Our target was a TfoX/Sxy family protein from Larkinella. The site was a mostly helical surface, joined by a loop and a little strand, with hydrophobic side chains flanked by charged ones. All the structures and binding effects here were computed, not measured.

The target sequence: MAYNEKLANRVREELASFPTLEEQTKRGGLSFRIDHKLVVHVKDDELMIRCEKEMTDELSGRPGARPYVMKGRQVMKGWLLIDPVGTSRQADLTDWLIITLAATARAKTTRKRAK

The starting nanobody: QVQLVESGGGLVQAGGSLRLSCAVSGRTFSEAQFGWFRQAPGKEREFVAGINILGTLTYVADSAKGRFTISRDNAKNSVYLQMDSLKPEDTALYYCAASRGLRWVRRLDESNYNYWGQGTQVTVSS

Computed backbone of the complex, before any changes:
Amino acid sequence: MAYNEKLANRVREELASFPTLEEQTKRGGLSFRIDHKLVVHVKDDELMIRCEKEMTDELSGRPGARPYVMKGRQVMKGWLLIDPVGTSRQADLTDWLIITLAATARAKTTRKRAK
Amino acid sequence: QVQLVESGGGLVQAGGSLRLSCAVSGRTFSEAQFGWFRQAPGKEREFVAGINILGTLTYVADSAKGRFTISRDNAKNSVYLQMDSLKPEDTALYYCAASRGLRWVRRLDESNYNYWGQGTQVTVSS
Repeated sequence: MAYNEKLANRVREELASFPTLEEQTKRGGLSFRIDHKLVVHVKDDELMIRCEKEMTDELSGRPGARPYVMKGRQVMKGWLLIDPVGTSRQADLTDWLIITLAATARAKTTRKRAK
Repeated sequence: QVQLVESGGGLVQAGGSLRLSCAVSGRTFSEAQFGWFRQAPGKEREFVAGINILGTLTYVADSAKGRFTISRDNAKNSVYLQMDSLKPEDTALYYCAASRGLRWVRRLDESNYNYWGQGTQVTVSS
């Protein structure tokens, strides 16, 4: 299990006002969920966040951002990885959190169907 | 480049209901918290209701508690104010307001909102 605890704490503090915030240790990282939807995953020094699928390419042009790619597979539109360059400033972290929350608000809940 | 346009106001008798809509253009909708404010003739503009970025937290001013409900529809980029059991005291120009942000506190002060609509008139007759 490996995730940067300082980064996770910064995320936790920004999301603390959401009453349905849940944390789960998963696959060596820490997942933050709101209303059972994954909002942010912290693994190593990186942040994985949701975005609008149409915005994936534009947002990937920001410092530290790149599309999420599953193990040897295609780019997963609608998901980004953000390295420390993209999260070092609190304002930049907050901005990524706004982006993932906005995309999460539009996402269909698959948790009710799957588990 | 963000525009908020309220609609759904009108004349209604006391005890009646109205549903106000706020259509939001631009990229702000999904990243914003929203509030409804109102201004009666000769009075200061006052907070009515607010909703956070996810729609999971709402707050309604004491004067409207139990009668008004705020909601949002991200698919239609719209915010709504359902107003039930209307009273003559509810007569006012109603404004939709928006602010980008995560930290939800009761956003009662209009200075916490960066974007405003032109308003829609609600008139409640006795």

Numbering ran sequentially along each chain, without an antibody scheme. At the start, the binder's I53, L54 and L102 lay against hydrophobic target residues, including F18, I98 and L101, while its R100 and R103 formed salt bridges with target D95 and E14.

Now, when it came to T56D/R103K, predicted binding got better. In CDR2, T56 had only grazed target F18 and D35, whereas D56 rested against target P19. In CDR3, K103 gave up the salt bridge, merely brushing target E13 and E14, and framework N77 lost its hydrogen bond to target R106. Perhaps the new packing outweighed those losses. Both replacements were kept.

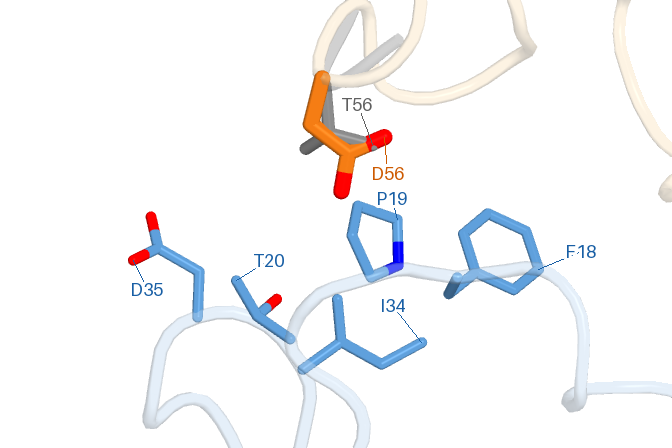
T56D near target F18, P19 and D35, with the old side chain gray, the new one orange and target residues blue. Here and below, any dashes link polar atoms that lie close in one sampled model; the text counts only contacts that most of the models share.

Bottom line on L102I/L108G: improved binding, as modelled. In CDR3, isoleucine met the same target residues as leucine had, L97, I98 and L101, while position 108 made no lasting contact either way. Different branching may have suited that hydrophobic patch, but the contacts did not explain the gain. Both were carried forward.

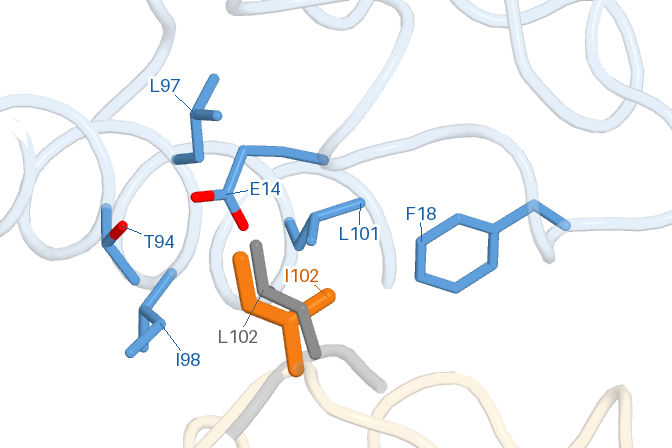
L102I beside target L97, I98 and L101.

After Q33I/W104L, the binder showed a predicted gain in affinity over the best design so far. Position 33 in CDR1 had no stable contact before or after, and position 104 in CDR3 lost a faint touch on target S17. Binder I53, however, picked up target I98, so the benefit may have come indirectly, through how the loops sat. This pair stayed too.

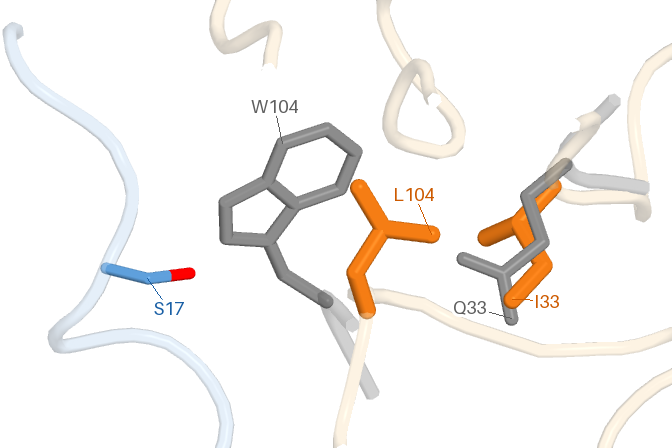
W104L and Q33I, with target S17.

S30F/L54K: a far worse binder by prediction, with no reliable pose. S30 in CDR1 had sat against target A102, and L54 in CDR2 among target F18, I34, L101 and A105. Burying a charge there would probably be costly, and phenylalanine may have crowded the serine's spot. Neither was kept.

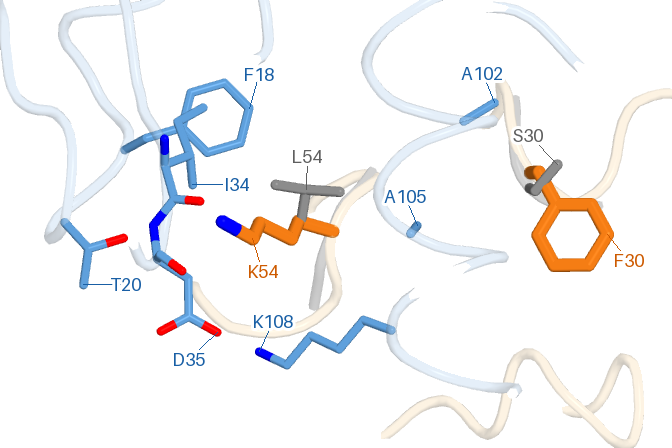
L54K and S30F laid onto the earlier pose, near target F18, I34, A102 and A105.

When it came to E31G/L57N, computed binding got worse. E31 in CDR1 had leaned on target I98, but glycine only skimmed I98 and A102. In CDR2, position 57 traded packing against target S17 for a hydrogen bond to its backbone. That bond apparently did not repay the lost side-chain packing, and the pair was dropped.

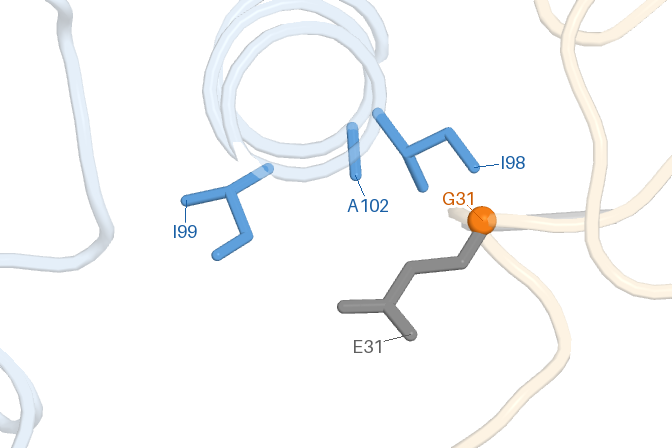
E31G beside target I98, I99 and A102.

Bottom line on I53F/L54P: much poorer predicted binding, so the best design so far stood. These CDR2 neighbours had together covered target F18, I34, I98, L101 and A105, and the variant could not be placed with confidence. The ring may have been too bulky, or proline may have bent the loop while removing leucine's reach.

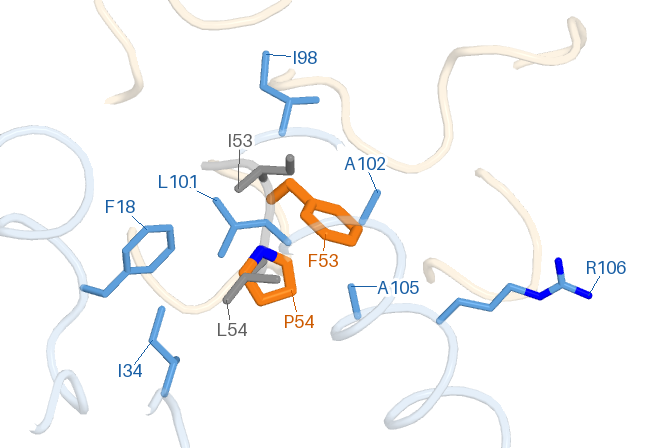
I53F and L54P on the earlier pose, among target F18, I34, I98, L101 and A105.

After D56S/G101T, the binder showed a large loss in predicted affinity, and the pair was discarded. D56 had rested on target P19, and G101 in CDR3 had just reached target I98. No trustworthy pose remained. Since threonine, much like serine, had been tolerated at 56, the loop may have needed glycine's size or flexibility at 101, though this step did not isolate that.

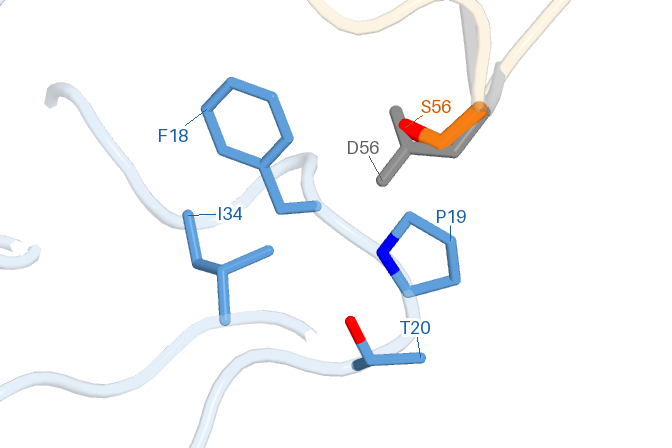
D56S on the earlier pose, near target F18, P19 and T20.

S30Q/I102Y: a much weaker binder in the calculation, also set aside. S30 had touched target A102, while I102 by now nestled against target F18, I98 and L101. Both replacements added bulk where the fit may already have been snug, but there was no dependable pose to confirm crowding.

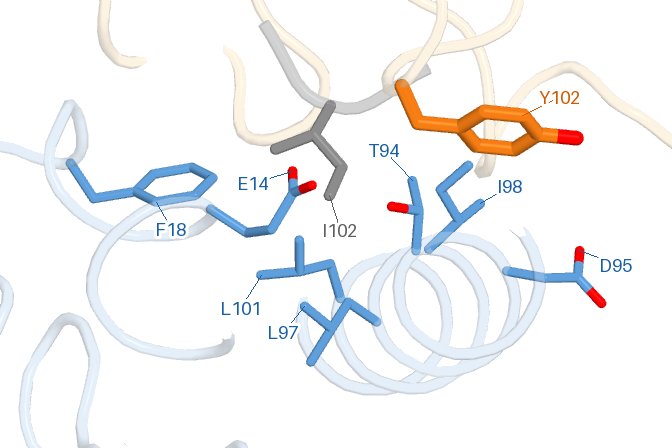
I102Y overlaid on the earlier pose, with target F18, I98 and L101.

Now, with R100G/G101N, predicted binding got far worse. R100 in CDR3 had done two jobs, pairing with target D95 and lying against target I98, which G101 also grazed. Glycine at 100 offered no side chain for either job, and asparagine at 101 may have strained the loop. The variant had no convincing placement and went no further.

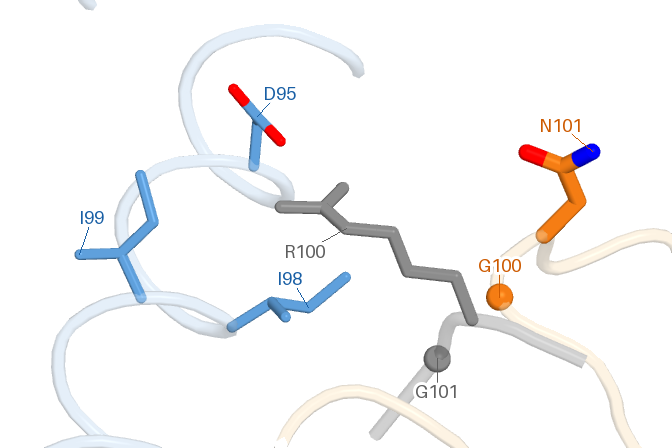
R100G and G101N on the earlier pose, near target D95, I98 and I99.

The bottom line on E31F/I102T was far poorer modelled binding. Both original residues had pressed on target I98, with I102 also reaching target F18 and L101, but the new pose was unresolved. Threonine would bring a hydroxyl and less carbon to an oily patch, although the ring at 31 could also have been responsible. Neither was retained.

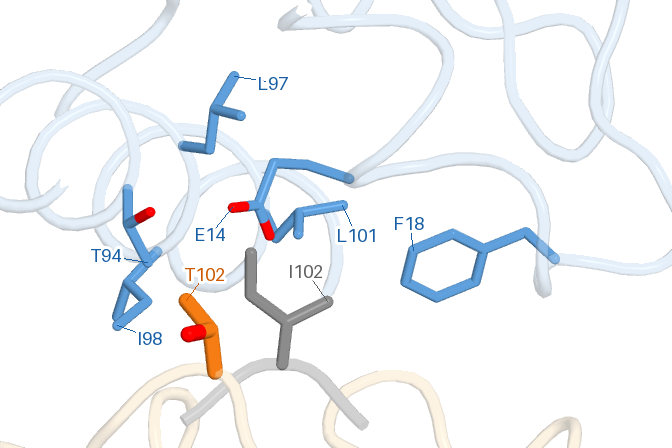
I102T on the earlier pose, beside target F18, I98 and L101.

After E31L/K103Y, expected affinity fell well below that of the best design so far, which stayed in place. E31 had contacted target I98, and K103 by this stage donated a hydrogen bond to the backbone of target E13. No credible pose emerged. Losing a positive charge near target E13 and E14 may have hurt, but leucine's share could not be separated.

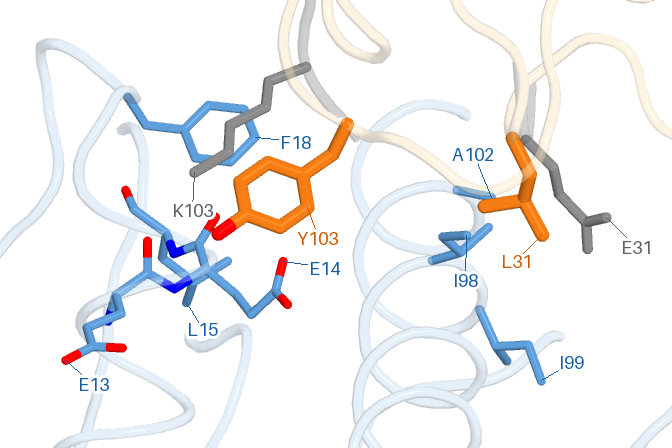
K103Y and E31L on the earlier pose, with target E13, E14, I98 and A102.

N52D/R100W: a far worse binder, as computed, and not adopted. N52 in CDR2 had lightly touched target F18, so aspartate would put a charge beside a hydrophobic ring. Tryptophan could not reproduce R100's salt bridge to target D95, whatever packing it offered. With the pose uncertain, either explanation remained possible.

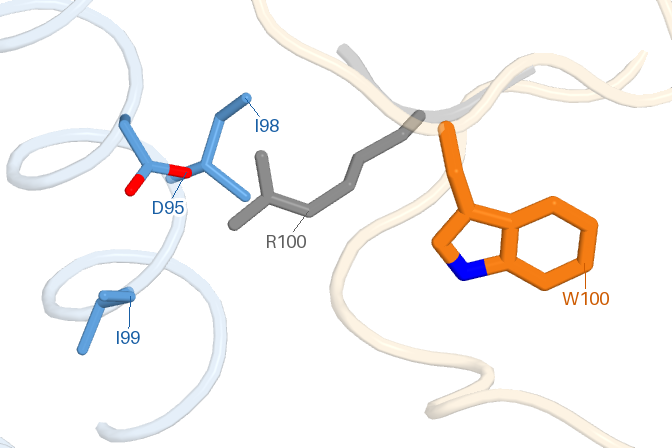
R100W laid onto the earlier pose, near target D95 and I98.

When it came to N52L/D56N, predicted binding dropped sharply, and both were left behind. These CDR2 positions had faced the target's loop, N52 brushing F18 and D56 resting on P19. The variant gave no reliable pose, and the old contacts did not explain so large a loss from replacements of similar size.

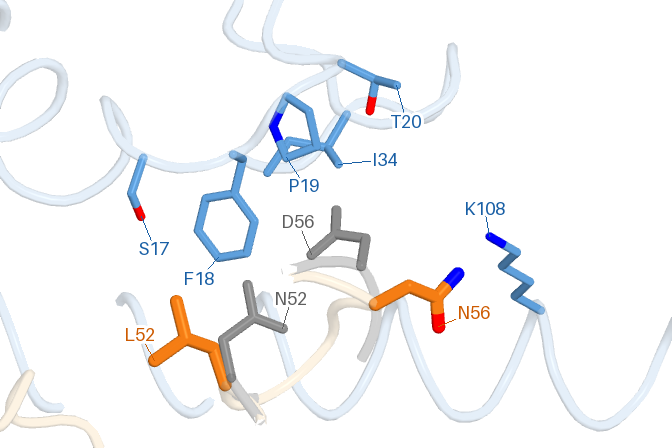
D56N and N52L on the earlier pose, beside target S17, F18 and P19.

Bottom line on L54E/D56V: much poorer binding in the prediction, with no settled pose and nothing carried forward. Glutamate would bring a charge into leucine's place among target F18, I34, L101 and A105, plausibly the same problem as with lysine. Valine may also have disturbed the contact with target P19.

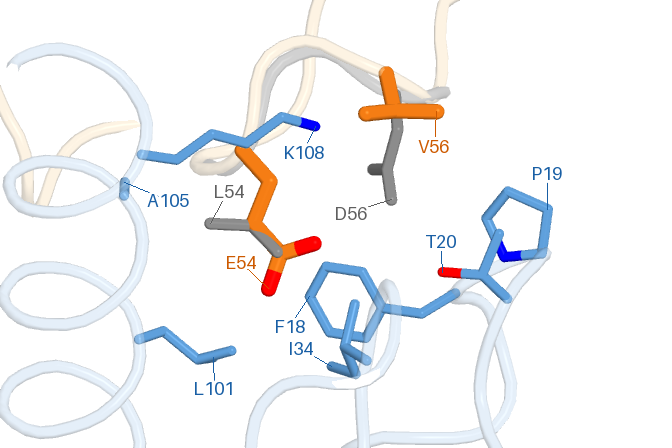
L54E and D56V on the earlier pose, near target F18, P19, I34 and L101.

After E31P/L54F, the binder showed a large computed loss in affinity relative to the best design so far. F54 kept leucine's partners and added target T104 and K108, but P31 only grazed target I98, and the pose shifted. Binder T28 gained target M55, and binder I53 swapped target I98 for A102. Binder S30 lost target A102, and R100 its packing on target I98. The larger ring or the proline may have pushed the nanobody out of its seat, and the pair was rejected.

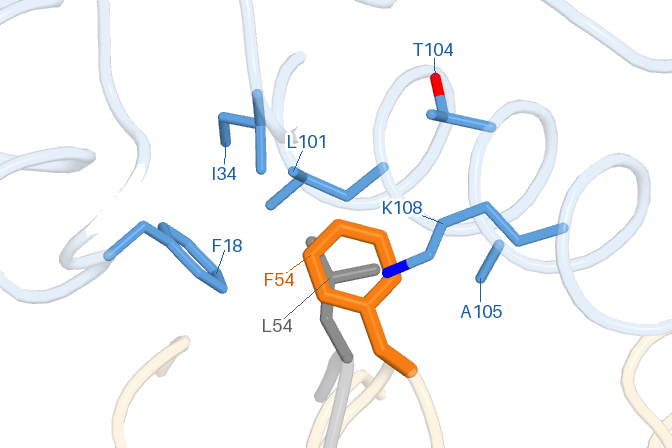
L54F among target F18, I34, L101, T104, A105 and K108.

So the best design overall carried Q33I/T56D/L102I/R103K/W104L/L108G. It had a confidently modelled interface and was predicted to bind far better than the start.

Its sequence: QVQLVESGGGLVQAGGSLRLSCAVSGRTFSEAIFGWFRQAPGKEREFVAGINILGDLTYVADSAKGRFTISRDNAKNSVYLQMDSLKPEDTALYYCAASRGIKLVRRGDESNYNYWGQGTQVTVSS

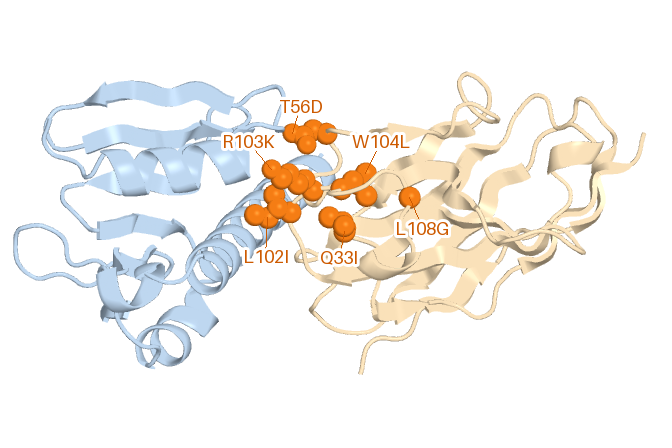
The final complex, with the target pale blue, the binder pale orange and side chains differing from the start as orange spheres.

What, then, did this target want? The predictions favored medium-sized aliphatic side chains at binder positions 53, 54 and 102, covering the target patch around F18, I98 and L101. Around that core, they favored arginine at 100 for target D95, a small serine at 30 against target A102, and glutamate at 31 along target I98. Binder D56 and L57 rested on target P19 and S17, and binder K103 reached the backbone of target E13.

The things to avoid were charge or proline at 54, aromatic rings in the core, a polar residue at 102, and giving up E31, N52, D56, R100 or G101. Because replacements always came in pairs, each of those preferences remained an inference. Taken together, the predictions favored keeping the core aliphatic and its arginine partner intact, with conservative changes at the interface and bolder ones only where contact was faint or absent.